# A nanobody against an EthD family reductase

The surface this nanobody covers is a stretch of helix, a short loop and the strand that follows, on an EthD family reductase from Chloroflexota. It mixes hydrophobic side chains with charged ones. The target sequence may represent a single domain of the protein.

Target: MKLVALYKKPADPEAFEKRYFEGHAPLMEQVPGLQEMKITRFKRTLAGEGFYMMVEMDFGDKETFNAAMQSQEMAAAGKDVNEFAADILTLMIAK

Starting nanobody: QVQLQESGGGLVQAGGSLRLSCAASEHNEDILKYGWFRQAPGKEREFVAAIPKYSDRTYYADSVKGRFTISRDNAKRTQYLQMSSLKPEDTAVYYCAARETLGKKFTESSFDYWGQGTQVTVSS

Modelled complex:
């Protein structure tokens, strides 16, 4: 099971990426059971609403995912991302 | 395509020190973590150390903790492995590596780019 974050284009992409990779990503790496974080940056939109960046956070099985979602480390990461990206973030659960 | 080039390998006496360098041929904005692996004769390639490109949280194999230090200089596109208190068991080919992902799974398949390796030999 994966947690998937979609980010719309931030007002200042350089500042957003600095905050994300220097501040936020280290907090996400502390979440128990996190195996991999895959980052995709989008070049351009061909149709529909545009997005800037996608992050896929792989936790493996459902039990590991549910424990991660209830962890204090995930709560801290959630608080952090809301400080700088709440208005551009869509957060989804994927298989 | 980014290419990685190791340097600084060689022969050193037990208890000695050696510094490995790994330079990338070009900037690659997709690289998020650097690492070192090693392979002794007859053994599988094993994880040694890793450092994120954009933070200072380092990771070490238990066998090298307290003796090895990984670092990076992003302006020079270079990572370093400072090896101290070397033992004959540290004798191996050392590979620098880089990956486009984050996470704490440090296997050979987790890394996307590899150097050709540099020999480190620790004599007793």
């Amino acid at each position: 099971m994966k947690l998937v974050a979609l980010y719309k284009k931030p007002a200042d992409p350089e500042a957003f990426e600095k905050r994300y990779f220097e501040g936020h990503a280290p907090l996400m790496e502390q979440v128990p059971g996190l195996q991999e974080m895959k980052i995709t940056r989008f070049k351009r939109t061909l149709a529909g609403e545009g997005f800037y960046m996608m992050v896929e956070m792989d936790f493996g099985d459902k039990e590991t995912f549910n424990a991660a979602m209830q962890s204090q480390e995930m709560a801290a990461a959630g608080k952090d991302v809301n400080e700088f990206a709440a208005d551009i973030l869509t957060l989804m659960i994927a298989k | 395509q980014v290419q990685l080039q190791e340097s600084g390998g060689g022969l050193v006496q037990a208890g000695g020190s050696l510094r490995l360098s790994c330079a990338a041929s070009e900037h690659n904005e997709d690289i998020l973590k650097y690492g070192w692996f090693r392979q002794a004769p007859g053994k599988e390639r094993e994880f040694v150390a890793a450092i994120p490109k954009y933070s200072d949280r380092t990771y070490y194999a238990d066998s090298v903790k307290g003796r090895f230090t990984i670092s990076r200089d992003n302006a020079k596109r270079t990572q370093y492995l400072q090896m101290s208190s070397l033992k004959p068991e540290d004798t191996a080919v050392y590979y620098c590596a880089a990956r486009e992902t984050l996470g704490k799974k440090f296997t050979e398949s987790s890394f996307d780019y590899w150097g050709q390796g540099t020999q480190v030999t620790v004599s007793s």

Every structure and binding outcome here comes from prediction, and none from measurement. Numbering runs sequentially along each chain and follows no antibody scheme. Target residues are always marked as such, and all others belong to the binder.

The target's helix presents F21, E22, A25, P26, E29 and Q30, its loop G33 and L34, and its strand Q35 through I39 and R41. The binder meets them with its three variable loops, CDR1, CDR2 and CDR3. Each trial alters the incumbent, the best design so far, and is judged against it.

## Where the helix meets the strand

Trial 1 makes L102I in CDR3, and owing to this replacement the complex is predicted to weaken. Like leucine, isoleucine rests against target E29 and M37 and forms a backbone hydrogen bond with the latter. R99 gains a salt bridge to target E36, but the backbone of G103 loses its hydrogen bond to target E29. Isoleucine branches closer to the main chain, which may disturb a loop fitted to leucine's shape.

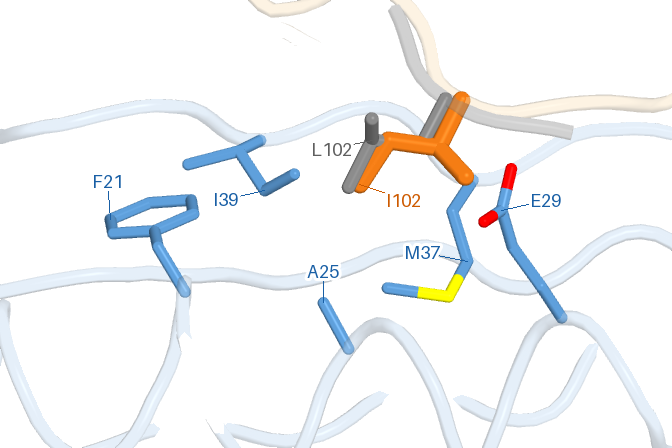
L102I beside target F21, A25, E29, M37 and I39, with the old side chain gray, the new one orange and target residues blue. These views use one predicted model apiece and draw its polar contacts as dashes; the text follows the consensus of the predictions, so the two can differ.

Trial 2 pairs K33A in CDR1 with K105R in CDR3. Relative to the incumbent, they make the predicted interaction weaker. Alanine gives up lysine's salt bridge to target E29. R105 turns a glancing contact with target Q35 into packing and a backbone hydrogen bond, and also pairs with target E36. However, T101 loses its hydrogen bond to target E36, G103 loses its bond to target E29, and the binder's own E29 comes near the like-charged target E17. These costs seem to outweigh the gains.

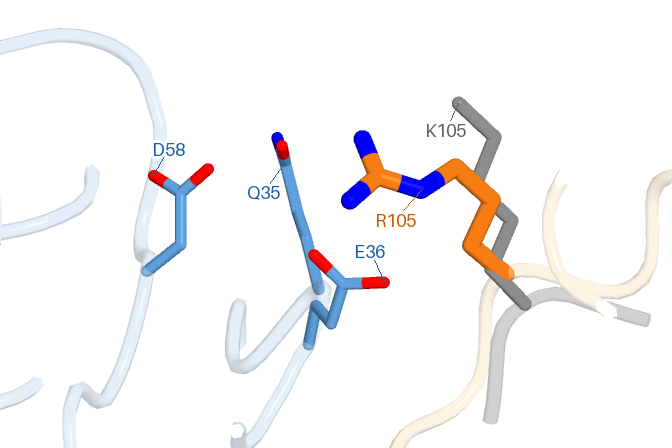
K105R with target Q35, E36 and D58.

## The flanks of the site

In trial 3, once Y54I and S55L are introduced into CDR2, the modelled interaction weakens sharply. In the incumbent, Y54 lies against target F21 and E22, and S55 against target P26. The variant cannot be placed reliably on the target, so its contacts are unknown. Losing the flat ring or enlarging the small serine could each spoil the fit to the helix.

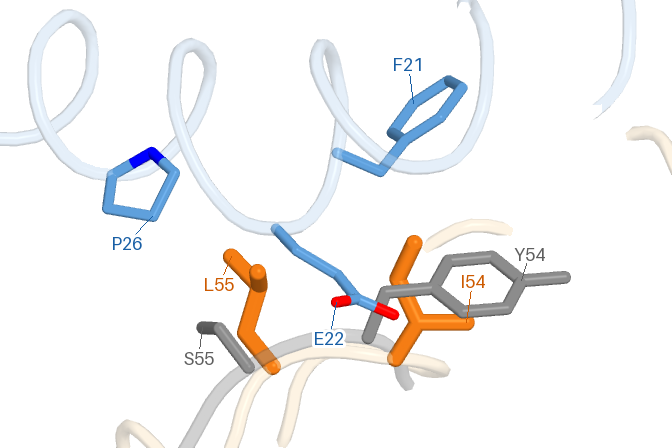
Y54I and S55L with target F21, E22 and P26.

Trial 4 tests E29W in the binder's CDR1, and according to the prediction this variant binds worse than the incumbent. The glutamate's backbone hydrogen-bonds to target R41, whereas tryptophan only grazes that residue. The large ring finds little to bury itself against and removes a negative charge near an arginine. A new salt bridge from R99 to target E36 apparently does not compensate.

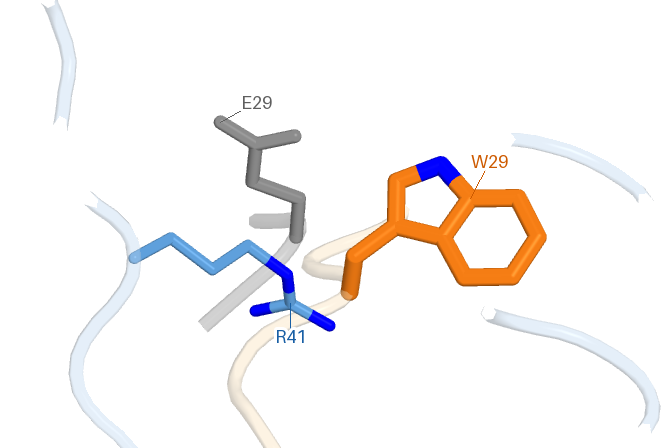
The binder's E29W with target R41.

## Around the target's E29

Trial 5 incorporates K33G, which is expected to reduce affinity. Glycine has no side chain to maintain the salt bridge with target E29. S55 picks up a hydrogen bond to that glutamate, but G103 and K104 both lose theirs to it. The lysine may therefore help organize CDR3's contacts as well as supplying charge.

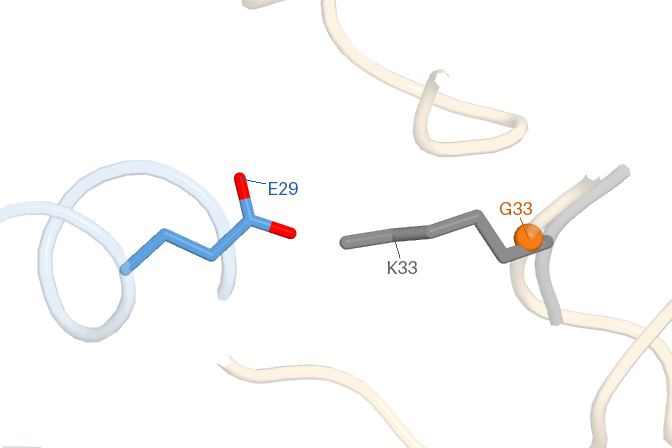
K33G with target E29.

In trial 6, the variant carrying K33G and D112A is predicted to bind about as tightly as the incumbent, which stays in place. The bonds lost in trial 5 are lost again, along with T101's hydrogen bond to target E36, while P52 and S55 engage target E29. Comparing the two trials suggests that D112A offsets K33G, yet this CDR3 position makes no lasting target contact as aspartate or alanine. The contacts do not explain the recovery.

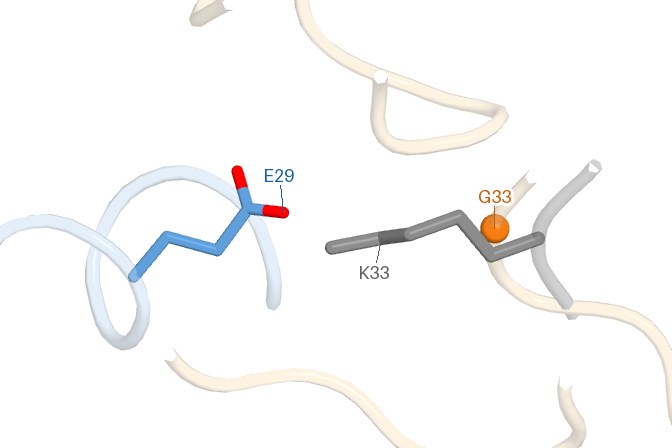
K33G, here combined with D112A, beside target E29.

Trial 7 combines K33A with K104P, and with this pair the complex is predicted to hold together much as before. The salt bridge to target E29 disappears again. In CDR3, K104's hydrogen bond to the backbone of target E29 gives way to proline resting on target L34. A hydrophobic gain may be balancing an electrostatic loss. Neither replacement is kept from this trial.

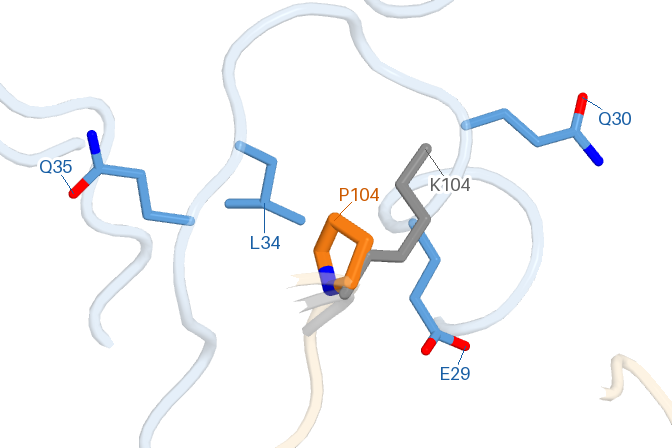
K104P with target E29, Q30, L34 and Q35.

## CDR2 against the helix

Trial 8 makes Y54L and S55Y, which render the computed interaction weaker than the incumbent's. Leucine still reaches target F21 but no longer target E22. The tyrosine at 55 keeps the contact with target P26 and hydrogen-bonds to target E29. CDR3 also gains contacts with target L34, Q35 and M37. A longer list of contacts thus need not mean a better design, and here it leaves the decline unexplained.

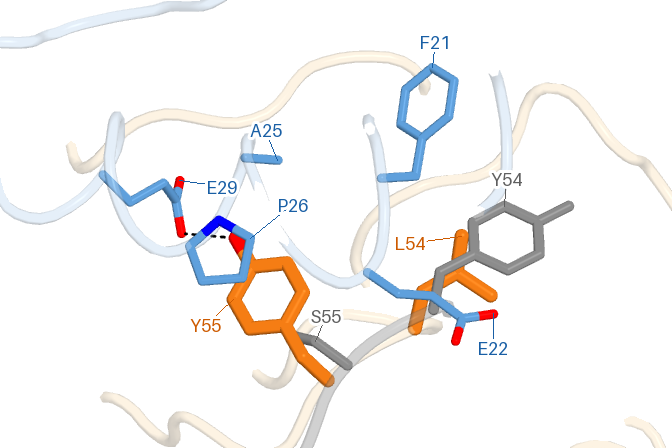
Y54L and S55Y with target F21, E22, A25, P26 and E29.

In trial 9, once S55R is introduced, the predicted interaction weakens. Serine sits against target P26, but arginine settles on no partner despite the glutamates along the helix. L102 gains contact with target F21 and I39, while K104 loses its hydrogen bond to the backbone of target E29. With trials 3 and 8, this suggests that position 55 suits a small residue, although only this trial changes it alone.

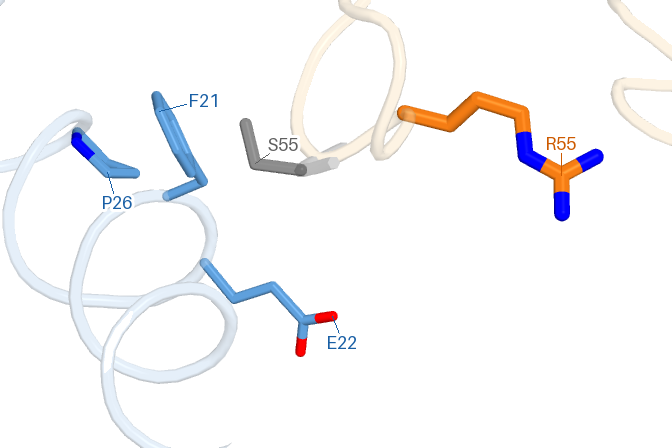
S55R with target F21, E22 and P26.

## CDR3 along the strand

Trial 10 tests L102M, and according to the prediction this variant binds far worse than the incumbent. Methionine preserves leucine's contacts and extends to target A25. R99 pairs with target E36, and T101 touches target M37. Nothing in these gains accounts for so large a drop. Given the isoleucine result, the site may need leucine's particular shape more than hydrophobicity in general.

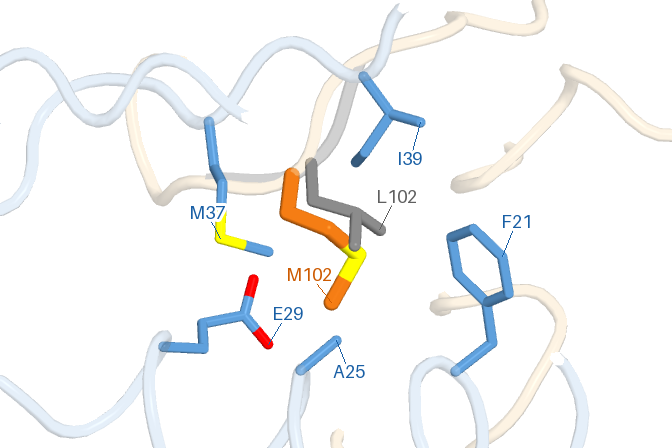
L102M with target F21, A25, E29, M37 and I39.

Trial 11 incorporates R99P, which is expected to reduce affinity greatly. R99 only brushes target E36 in the incumbent, yet the proline variant yields no dependable binding arrangement. Proline removes the positive charge, restricts the backbone and lacks an amide hydrogen, so it may distort the base of CDR3. A residue can matter while making little direct contact.

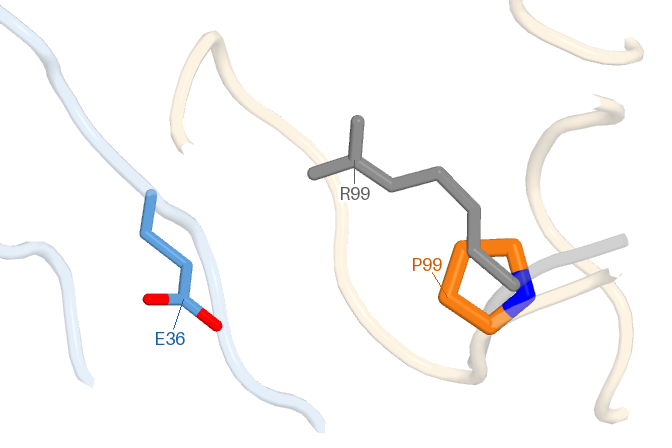
R99P with target E36.

In trial 12, the G103S variant is predicted to bind much less tightly than the incumbent. Glycine's backbone hydrogen-bonds to target E29, and with serine the position of the binder becomes uncertain. Glycine fits tight spaces and adopts backbone angles that are costly for other residues. Either property could explain why even a small side chain is poorly tolerated.

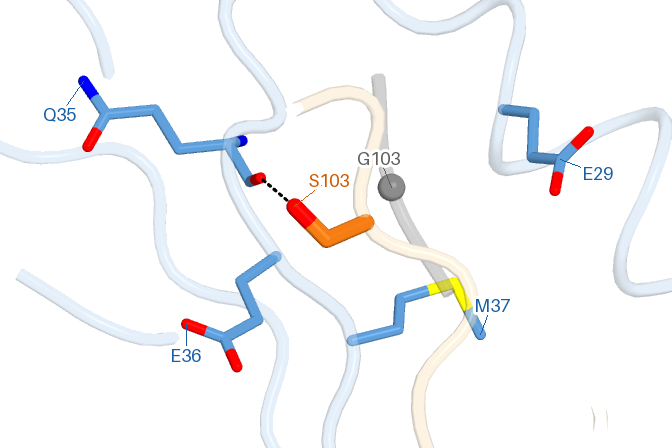
G103S with target E29, Q35, E36 and M37.

Trial 13 makes S110R, and owing to this replacement the complex is predicted to strengthen. Serine has no persistent target contact, whereas arginine reaches target E36 and forms a salt bridge. R99 pairs with the same glutamate, and K105 settles against target Q35. The likely benefit is a complementary charge added at a previously idle position. This variant becomes the incumbent.

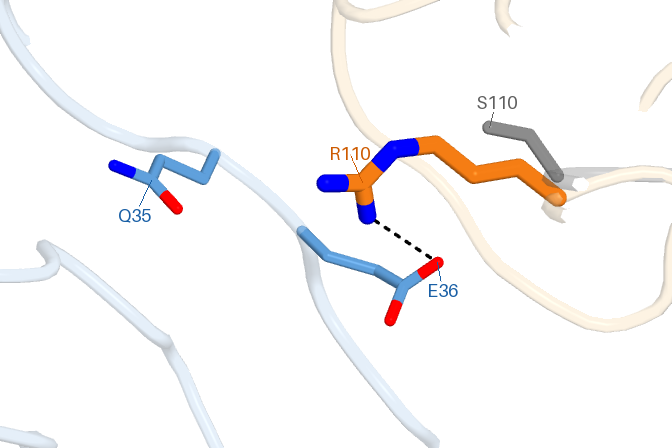
S110R with target Q35 and E36.

Trial 14 adds Y59F in CDR2 and L102P in CDR3. Relative to the new incumbent, they make the modelled interaction far weaker, and no trustworthy placement emerges. Y59 lightly touches target E29, and phenylalanine lacks its hydroxyl. L102 lies against target M37 and pairs with its backbone, a pairing that proline's ring and missing amide hydrogen could disrupt. L102P is the more obvious suspect, but the trial cannot separate the two.

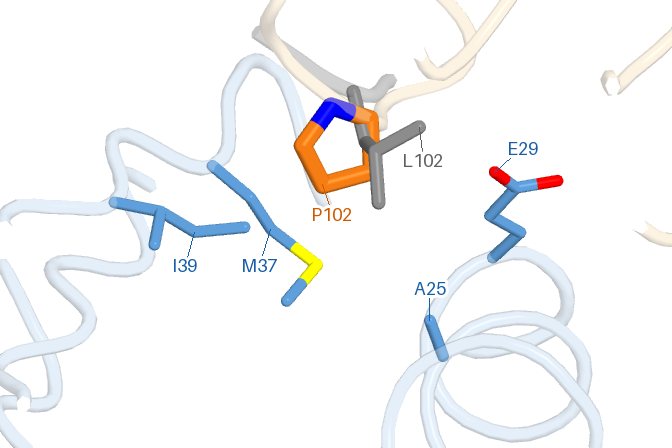
L102P with target A25, E29, M37 and I39.

## Between the target's E29 and E36

In trial 15, once P52M is introduced into CDR2, the predicted interaction weakens severely. Proline makes only a marginal contact with target E29, and the methionine variant has no reliable bound geometry to inspect. A long nonpolar side chain may crowd the polar groups gathered around that carboxylate.

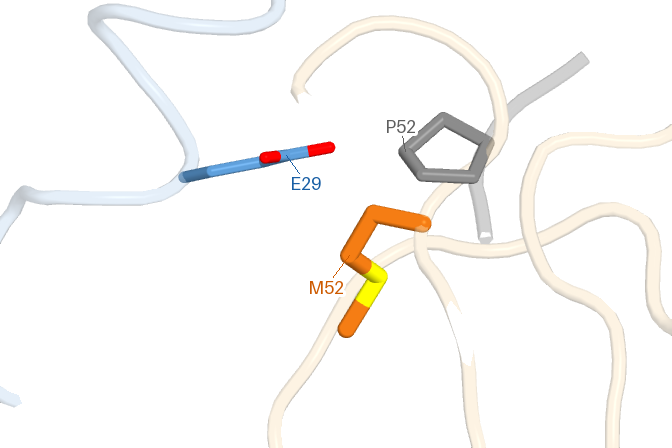
P52M with target E29.

Trial 16 tests T101M in CDR3, and according to the prediction this variant binds worse than the incumbent. Both residues lie against target E36 and K38, but only threonine has a hydroxyl to hydrogen-bond with the glutamate. R110 makes additional contact with target E36, yet extra packing seems a poor substitute for that polar partner.

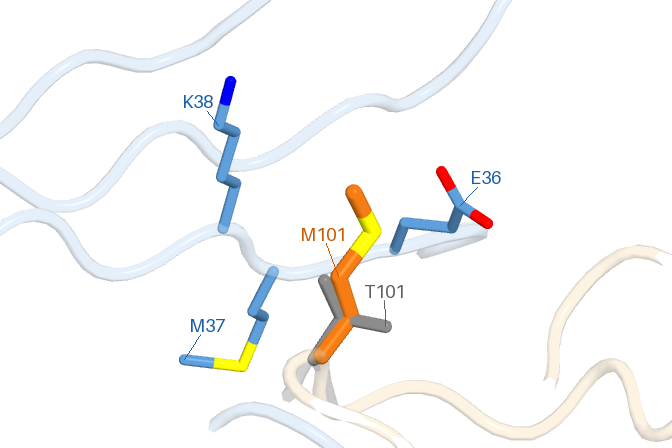
T101M with target E36, M37 and K38.

Trial 17 incorporates K104P without K33A, and it is expected to boost affinity. As in trial 7, the hydrogen bond to the backbone of target E29 is exchanged for contact with target L34. This time K33 remains, and L102 gains contact with target F21 and I39. Proline probably offers a nonpolar surface while stiffening the loop in a useful shape. The new incumbent carries S110R and K104P.

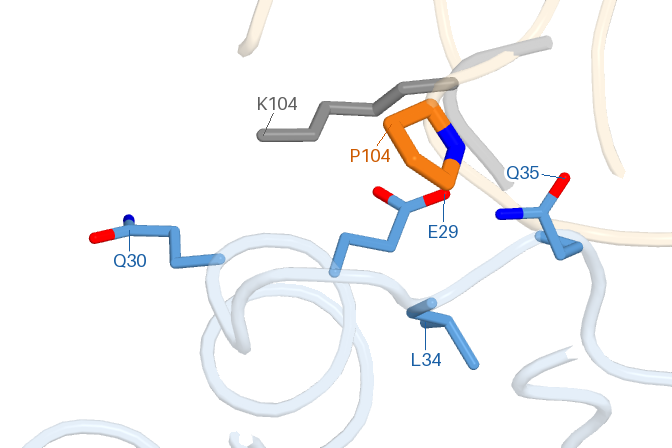
K104P with target E29, Q30, L34 and Q35.

In trial 18, the variant adding P52N and K105R is predicted to bind more tightly than the incumbent, and it takes over. P52 has no regular target contact at this stage, while asparagine hydrogen-bonds to target E29. Its short polar side chain plausibly suits the carboxylate better than methionine does. R105 rests on target Q35, as the lysine does. The new bond is an appealing explanation, but neither replacement is tested alone.

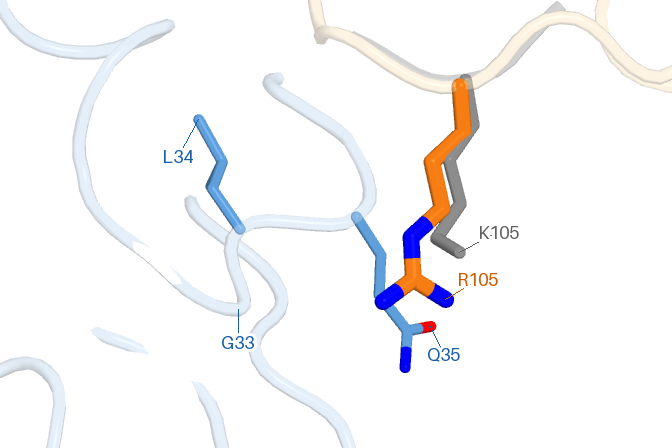
K105R with target G33, L34 and Q35.

## The assembled interface

The best design overall carries P52N, K104P, K105R and S110R. It is predicted to bind far better than the starting nanobody, with a confidently modelled interface.

Final design: QVQLQESGGGLVQAGGSLRLSCAASEHNEDILKYGWFRQAPGKEREFVAAINKYSDRTYYADSVKGRFTISRDNAKRTQYLQMSSLKPEDTAVYYCAARETLGPRFTESRFDYWGQGTQVTVSS

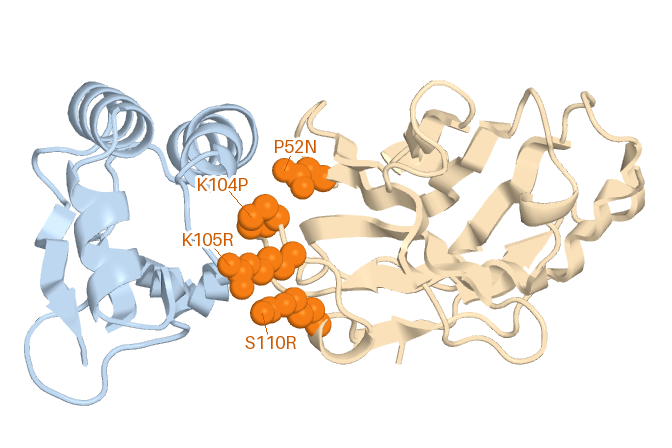
The whole final complex, with the target pale blue, the binder pale orange and side chains that differ from the start as orange spheres.

The predictions favor polar and positive partners for two of the target's glutamates. Target E29 takes a salt bridge from K33 and hydrogen bonds from N52, Y59 and the backbone of G103. Target E36 takes salt bridges from R99 and R110 and a hydrogen bond from T101.

They also favor closely fitted nonpolar contacts. Leucine at 102 covers target F21, M37 and I39 while pairing with the strand's backbone, supported by L32 and Y54. Proline at 104 suits target L34, and lysine or arginine at 105 lies along target Q35. Position 103 appears to need glycine, and position 55 a small side chain.

The predictions argue against long nonpolar residues at 52 or 101, tryptophan at the binder's position 29, substitutes for L102 and proline at 99. Removing K33 at best breaks even, and then only alongside another replacement.